# Nanobody replacements against the FeoB G domain

A methionine, flexible and oily, sits among histidine, tyrosine and lysine neighbours on one helix of the target, the G domain of the Fe(2+) transporter FeoB from Staphylococcus aureus. The binder is a 125-residue nanobody. All structures and binding outcomes here are predicted by a computational model rather than measured.

Target sequence: MENYCILGNPNVGKTSLFNALTGSYEYIGNWSGVTVEKKVGKLKENVGQLIDLPGTYDLSPISKDETVVTDYLLNDSFSGIINIVDASQLKRNMQLTVQLLELNQPIYIGLNMIDVATKRGIKIDYHKLMKKLKTPIFPVVARTGKGTKHLLGEIKHLGEG

Starting nanobody: QVQLVESGGGLVQPGGSLRLSCAASGFDIDEYAMNWVRQPPGKGLEWVSDINVEVDIATYADSVEGRFTIIRDNDKKMVYLQMTSLKTEDTAVYYCARGYNGPFAFLFGRPLDYEGQGTQVTVSS

In silico complex, binder last:
Amino acid sequence: MENYCILGNPNVGKTSLFNALTGSYEYIGNWSGVTVEKKVGKLKENVGQLIDLPGTYDLSPISKDETVVTDYLLNDSFSGIINIVDASQLKRNMQLTVQLLELNQPIYIGLNMIDVATKRGIKIDYHKLMKKLKTPIFPVVARTGKGTKHLLGEIKHLGEG
Amino acid sequence: QVQLVESGGGLVQPGGSLRLSCAASGFDIDEYAMNWVRQPPGKGLEWVSDINVEVDIATYADSVEGRFTIIRDNDKKMVYLQMTSLKTEDTAVYYCARGYNGPFAFLFGRPLDYEGQGTQVTVSS
Repeated sequence: MENYCILGNPNVGKTSLFNALTGSYEYIGNWSGVTVEKKVGKLKENVGQLIDLPGTYDLSPISKDETVVTDYLLNDSFSGIINIVDASQLKRNMQLTVQLLELNQPIYIGLNMIDVATKRGIKIDYHKLMKKLKTPIFPVVARTGKGTKHLLGEIKHLGEG
Repeated sequence: QVQLVESGGGLVQPGGSLRLSCAASGFDIDEYAMNWVRQPPGKGLEWVSDINVEVDIATYADSVEGRFTIIRDNDKKMVYLQMTSLKTEDTAVYYCARGYNGPFAFLFGRPLDYEGQGTQVTVSS
């Protein structure tokens, strides 16, 4: 069973994207040794499991939630990271993404809030961003699930290789 | 059976315009990123543009940005490439392709699903 985790800044639509990718939680409990909620779901398209990590702004842990994220990424086995990024606040969100790229793990970026960014006149050239980061970026609408088939398709394709 | 059929190529002078068409059949173009790629004479394939039809967002290679426009019509299962301000370096066989992430596929050597026969564009005086 392939295990993936989802991670992003607080309030970027991570819960909505989790639900779109899985449909619902299969497990809700606590991370070992702390009172921080742990949520696990089955990814659509039989890709594997998705672990819902607490939201964080970077990997320098200050809170219990941030320590859970850092401990998981350093000490557990997983197949890849789904990093949700808010297109309307790209600079702030990229702080976490750059740190995740230093982990040398497969990263799949879900670029959320593109409709909001577009309405505000914010232009994102995610092709150039993919070239710079060497990491796949998928435009998504987390609330409705638009774009998630493309994201899951690429994960399944790369996971088979 | 999945098919992609390109058309609309031809001979055009520098500064001219062409509109390429790609007729898709056998699949829902909503489920894929649709792409244009090209093969210049004596060179390998290079990516030109894609469109994510779910969110209607298009991206372009640097060499064509501002000159080319990718357009989709889901009801007719058509993808178009409107080319303007054509240059001699735009001479190539142009192919329509489907994929999940065309720009990433070309950057990192992954094949796109199904390419058509192509349509020749020649930009010459």

Numbering runs sequentially along each chain and follows no antibody scheme. Each mutant is made from the parent sequence, the best design so far.

## Mutant 1

The binder takes phenylalanine in place of Ile29, tyrosine in place of Ala33 and alanine in place of Asn101. The starting design has no reliable placement on the target, so the old residues have no assignable contacts. The set seems not to matter for predicted binding. Two extra rings in the first binding loop, CDR1, leave the pose unresolved, and the parent sequence stays.

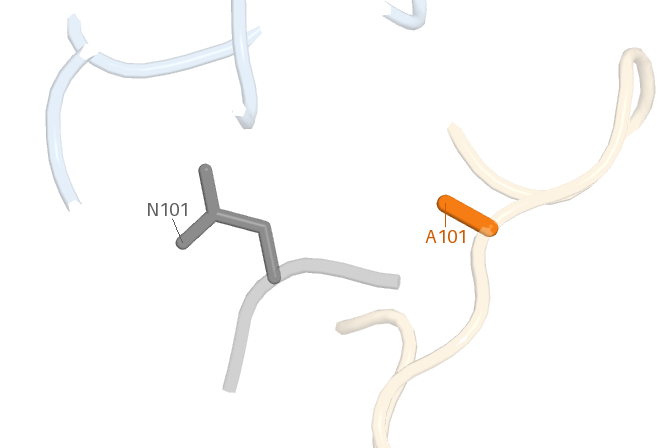
Alanine (orange) in place of Asn101 (gray), with the old binder laid onto the new pose and no target residue (otherwise blue) near enough to draw. Each close-up shows one of several predicted models, with close polar atoms joined by dashes; only those that persist from model to model count as bonds in the text.

## Mutant 2

Here proline in place of Tyr100 is examined, in the third binding loop, CDR3. Predicted binding is unaffected and remains poor. Trading a ring for a restricted backbone defines no interface, and the replacement is dropped.

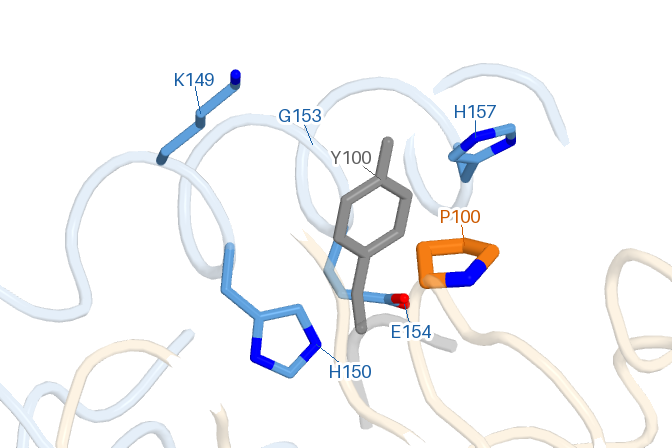
Proline in place of Tyr100, with target His150, Glu154 and His157.

## Mutant 3

Carrying tyrosine in place of Phe108, the binder is expected to attach as poorly as the parent sequence. The added hydroxyl in CDR3 has no identifiable partner, and phenylalanine stays.

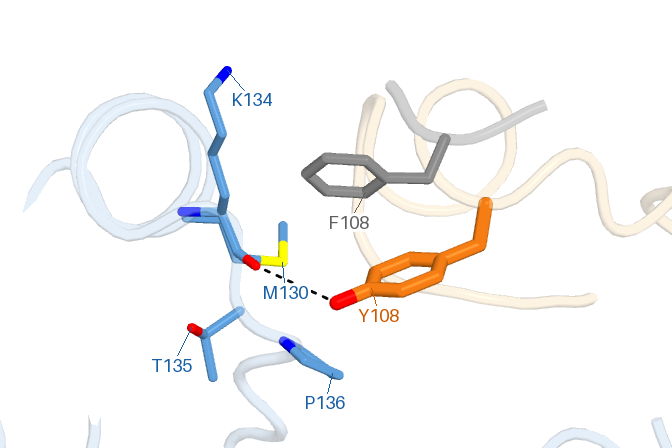
Tyrosine in place of Phe108, with target Met130, Lys134 and Pro136.

## Mutant 4

This mutant has tyrosine in place of Pro103, freeing the CDR3 backbone and adding a large side chain. Predicted outcome: on par with the parent sequence. Placement remains uncertain, and proline is retained.

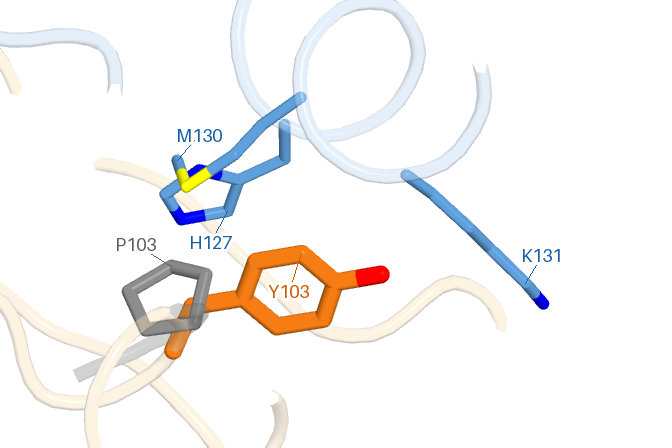
Tyrosine in place of Pro103, with target His127, Met130 and Lys131.

## Mutant 5

When phenylalanine goes in place of Ile29, alanine in place of Asn101 and glutamine in place of Phe108, modelled binding should stay just as poor. Adding a ring to CDR1 while removing one from CDR3 settles nothing, and none is kept.

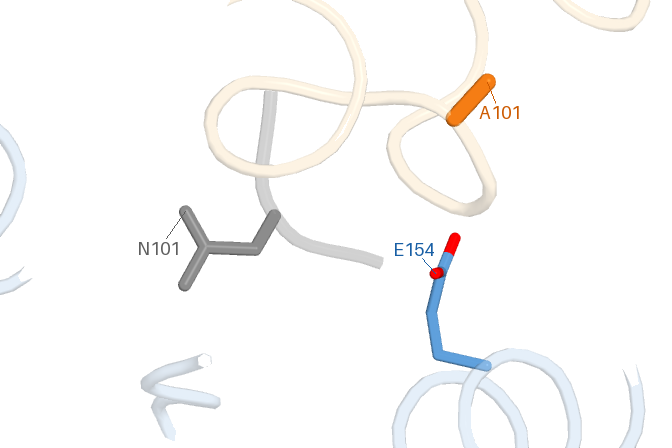
Alanine in place of Asn101, with target Glu154 and the old binder laid onto the new pose.

## Mutant 6

With tyrosine in place of Ala33, arginine in place of Asp50 and valine in place of Ile57, the binder is predicted to rank alongside the parent sequence. Despite a charge reversal at the base of the second loop, CDR2, no dependable pose appears. The set is dropped.

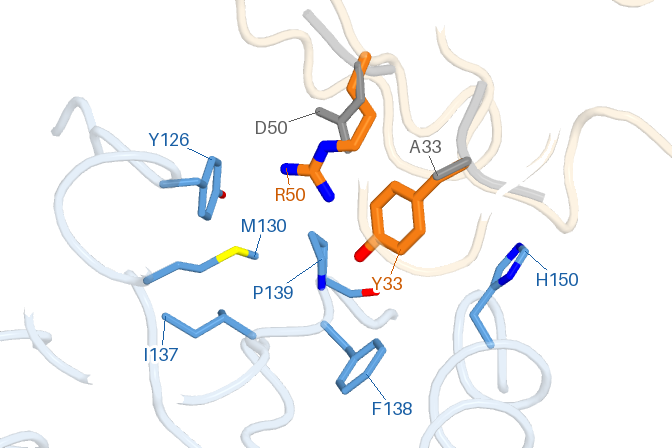
Tyrosine in place of Ala33 and arginine in place of Asp50, with target Tyr126, Pro139 and His150.

## Mutant 7

Arginine in place of Phe104 swaps a hydrophobic ring for a positive charge. It seems to make no difference to predicted binding. The binder still lacks a clear site, and phenylalanine stays.

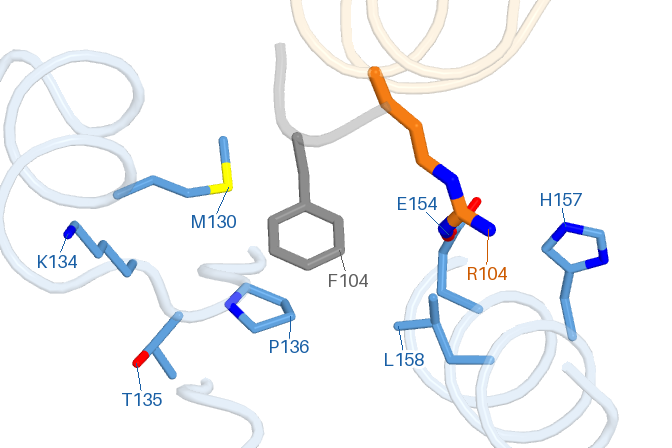
Arginine in place of Phe104, with target Met130, Pro136 and Glu154.

## Mutant 8

Here proline in place of Tyr100 is paired with alanine in place of Asn101. Computed binding is unaffected. This smaller, less polar stretch of CDR3 yields no trustworthy contacts and is set aside.

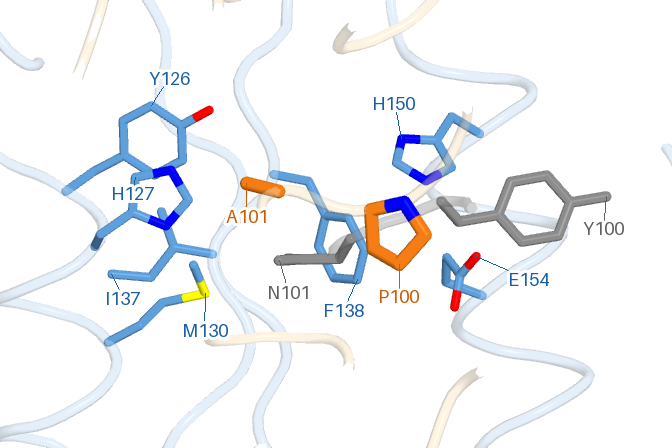
Proline in place of Tyr100 and alanine in place of Asn101, with target Tyr126, His127 and His150.

## Mutant 9

Carrying valine in place of Ile57, lysine in place of Asn101 and phenylalanine in place of Pro103, the binder is predicted to attach just as weakly. Extra charge and aromatic surface in CDR3 leave its position undefined, and the parent sequence stands.

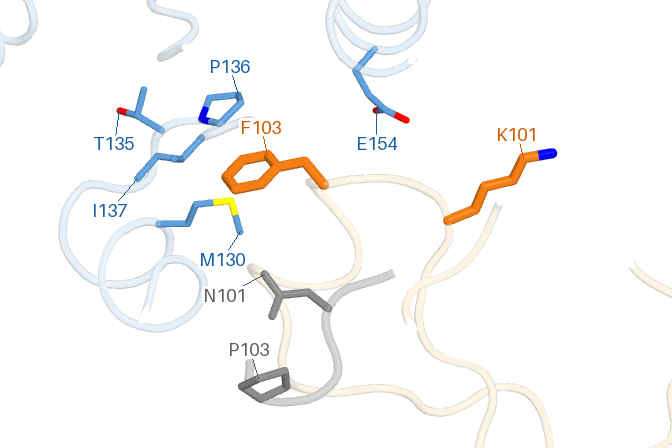
Phenylalanine in place of Pro103 and lysine in place of Asn101, with target Met130 and Glu154 and the old binder laid onto the new pose.

## Mutant 10

The replacements are serine in place of Ala33, tryptophan in place of Val55 and asparagine in place of Pro103. Predicted outcome: level with the parent sequence. One change in each loop produces no convincing interface, and all are dropped.

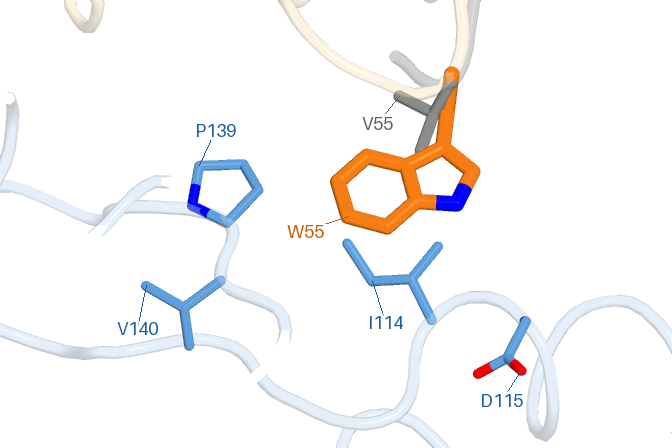
Tryptophan in place of Val55, with target Ile114 and Pro139 and the old binder laid onto the new pose.

## Mutant 11

When alanine in place of Asn101 is applied alone, poor binding is expected to persist. Removing the amide leaves the pose in doubt, and the parent sequence is unchanged.

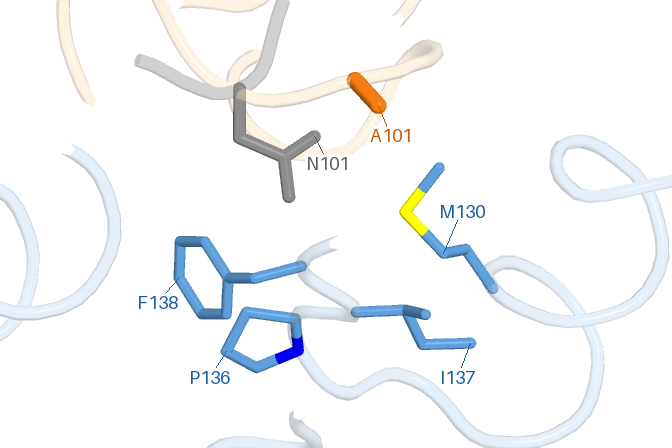
Alanine in place of Asn101, with target Met130, Pro136 and Phe138.

## Mutant 12

With glutamate in place of Val55, predicted binding ranks alongside that of the parent sequence. Another negative charge in the already acidic CDR2 does not locate the binder, and valine stays.

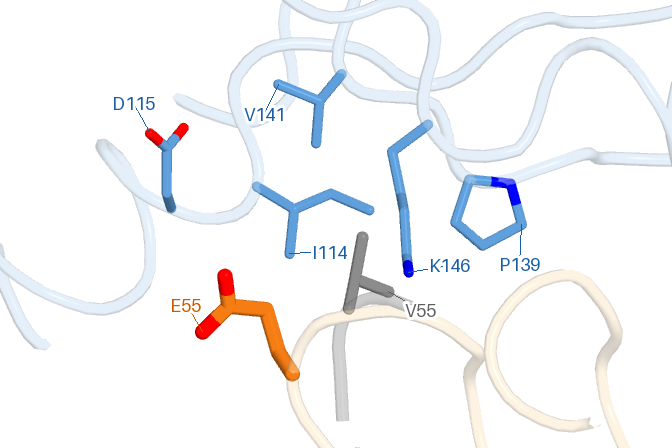
Glutamate in place of Val55, with target Pro139, Val141 and Lys146.

## Mutant 13

The binder takes phenylalanine in place of Ile29, tyrosine in place of Ala33 and histidine in place of Asn52. None of the old residues has a defined contact. The set seems to help predicted binding greatly and becomes the parent sequence.

Tyr33 now rests against target His150, and His52 against target Pro139, while Phe29 has no lasting target contact. Flat rings pack well on both histidine and proline, so the pair plausibly fixes the binder at two points. Phe29 and Tyr33 bring no gain alongside Ala101 in mutant 1, which suggests a role for His52, but no mutant isolates it.

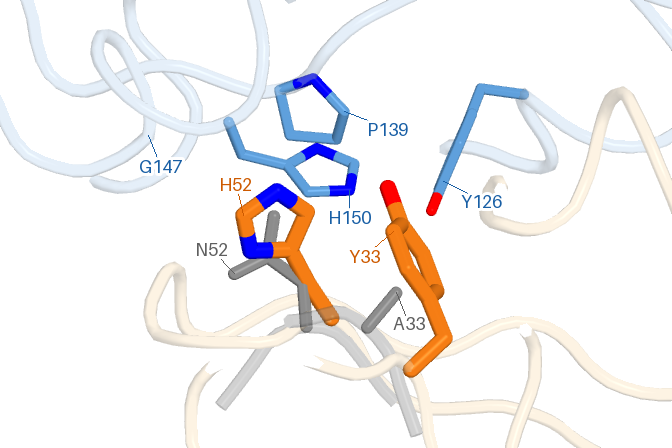
Histidine in place of Asn52 and tyrosine in place of Ala33, with target Tyr126, Pro139 and His150.

## Mutant 14

Here proline in place of Val53 and proline in place of Tyr100 are examined. Val53 lies against target His150, and Tyr100 only grazes target Glu154. Predicted binding is greatly enhanced, and both prolines are carried forward.

Neither proline touches the target consistently, but contacts change around them. Binder Asn101 moves from target Glu154 to His127, and binder Pro103 and Leu107 reach target Lys131. Binder Glu54 loses its packing against target Gly147, as does binder Thr59 against target Tyr126. Proline restricts the backbone, so the gain may come from loop shape, though the two contributions cannot be separated.

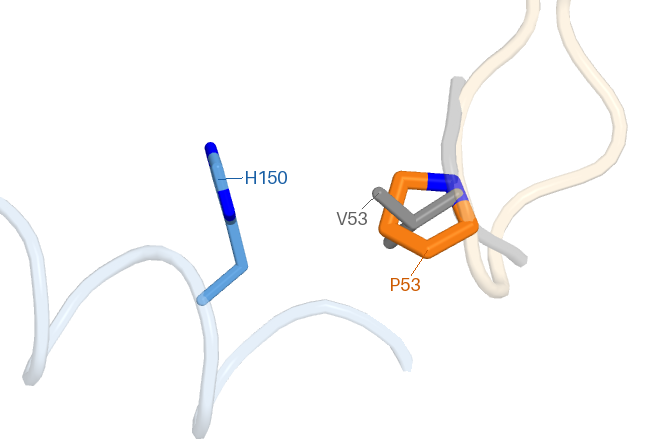
Proline in place of Val53, with target His150.

## Mutant 15

This mutant has tyrosine in place of Asp50, asparagine in place of Phe104 and methionine in place of Phe108. Asp50 hydrogen-bonds to target His127. Phe104 covers target Met130, Pro136, Phe138 and Glu154, while Phe108 meets target Met130, Lys134, Thr135 and Pro136. Carrying these replacements, the binder is predicted to attach far less firmly, and the parent sequence stands.

No reliable pose survives. Stripping both rings from a largely hydrophobic patch probably costs packing, and tyrosine may be too bulky to reproduce the aspartate's bond. Any of the three could be responsible.

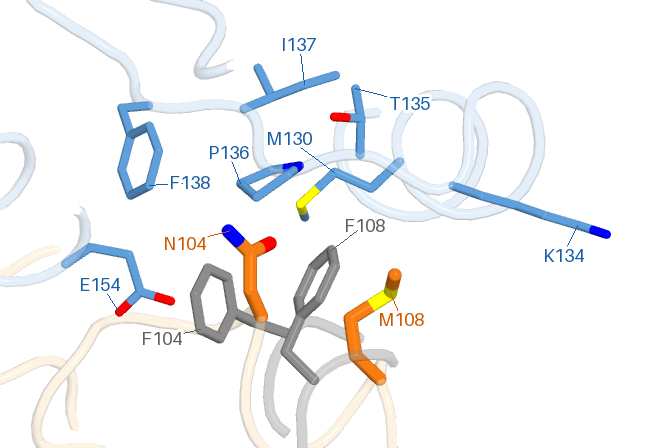
Asparagine in place of Phe104 and methionine in place of Phe108, with target Met130, Pro136 and Phe138.

## Mutant 16

Tyrosine goes in place of Phe104, whose ring contacts target Met130, Pro136, Phe138 and Glu154. Predicted outcome: about on par with the parent sequence, which is kept.

Tyrosine preserves that packing and adds a hydrogen bond to target Glu154. Elsewhere, binder Asp62 comes near the like charge of target Asp125. The new bond may be offset by this repulsion, or may merely replace bonds to water.

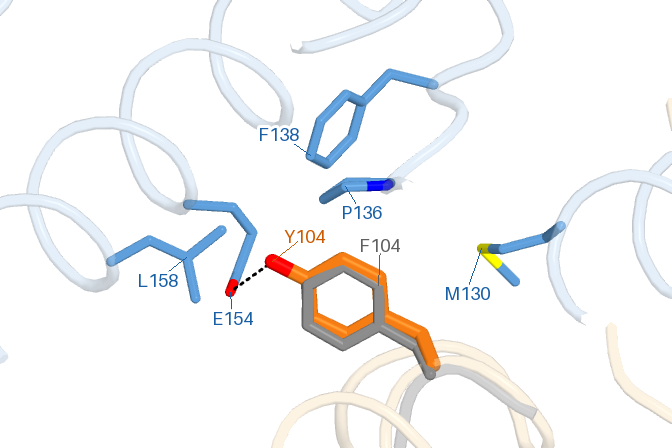
Tyrosine in place of Phe104, with target Met130, Phe138 and Glu154.

## Mutant 17

Alanine goes in place of Asn101, which now leans on target His127. When this is applied, modelled binding should strengthen, and the mutant becomes the parent sequence.

Ala101 only brushes target Tyr126 and His127, and binder Phe104 loses contact with target Glu154. These contacts do not explain the gain, though a smaller side chain may let CDR3 settle more easily. The same replacement does nothing in mutant 11, so its benefit appears to depend on an established interface.

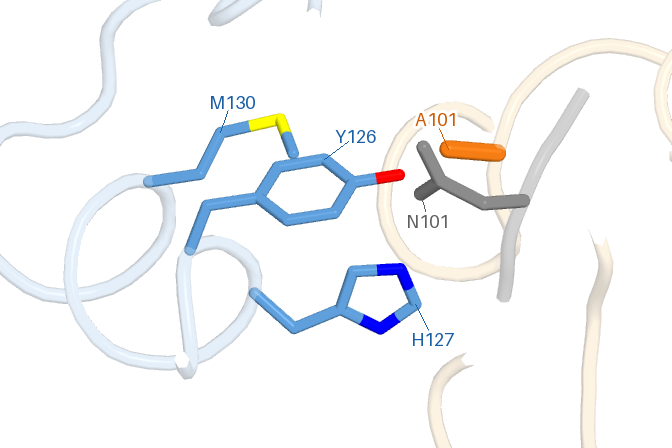
Alanine in place of Asn101, with target Tyr126, His127 and Met130.

## Mutant 18

The binder takes valine in place of Ile57, arginine in place of Phe104 and threonine in place of Phe108. Ile57 touches target Ile114, Tyr126 and Pro139, and the two phenylalanines share target Met130 and Pro136. With these replacements, predicted binding ranks far below that of the parent sequence, which is retained.

Val57 keeps the same partners. Arg104 still touches target Pro136 and forms a salt bridge with Glu154, but leaves Met130 and Phe138. Thr108 makes no stable contact. The pose shifts: binder Glu31, Tyr33 and Trp47 lose their packing on target Lys149, His150 and His127, respectively. Binder Pro53 and Ala101 now meet target His150, and binder Glu65 reaches target Lys123. As in mutant 15, losing the rings is a likely but unisolated cause, and the new salt bridge appears not to compensate.

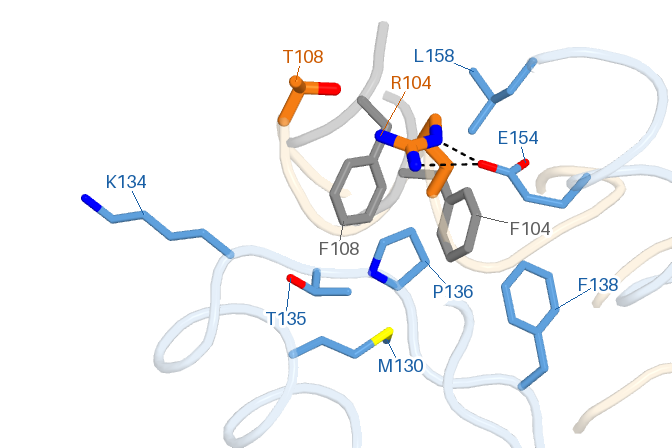
Arginine in place of Phe104 and threonine in place of Phe108, with target Met130, Pro136 and Glu154.

## What the target wants from a binder

Mutant 17 is the best design overall, predicted to bind far better than the start. It carries Phe29, Tyr33, His52, Pro53, Pro100 and Ala101.

Final sequence: QVQLVESGGGLVQPGGSLRLSCAASGFDFDEYYMNWVRQPPGKGLEWVSDIHPEVDIATYADSVEGRFTIIRDNDKKMVYLQMTSLKTEDTAVYYCARGPAGPFAFLFGRPLDYEGQGTQVTVSS

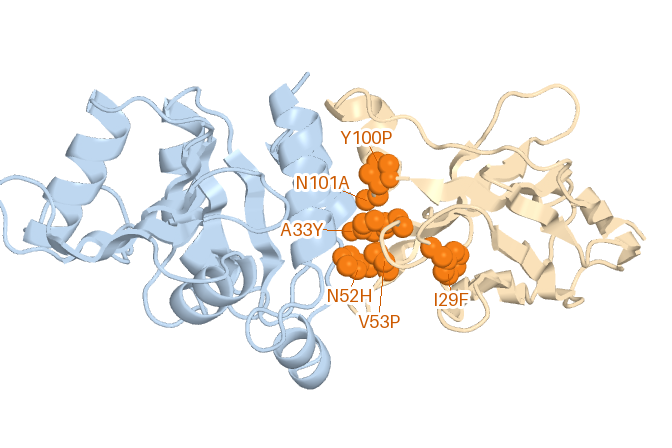
The final complex, with the target pale blue, the binder pale orange and side chains that differ from the start as orange spheres.

The predictions favor aromatic rings at binder positions 104 and 108 over target Met130 and Pro136, with Leu107 alongside. Tyrosine serves about as well as phenylalanine at 104. They also favor rings that can hydrogen-bond: Tyr33 lies on target His150 and bonds to Tyr126, while His52 lies on target Pro139 and bonds to its backbone. The binder's aliphatic Val55 and Ile57 cover that same proline.

Polar contacts complete the modelled interface. Binder Asp50 hydrogen-bonds to target His127, and binder Glu31, Asp62 and Arg110 form salt bridges with target Lys149, Lys128 and Glu154, respectively, although none is tested alone.

Within the loops, the predictions favor the proline pair at 53 and 100 and a small alanine at 101, despite little direct contact. They disfavor combinations that remove both rings from the target's methionine patch, even when a salt bridge is gained in exchange.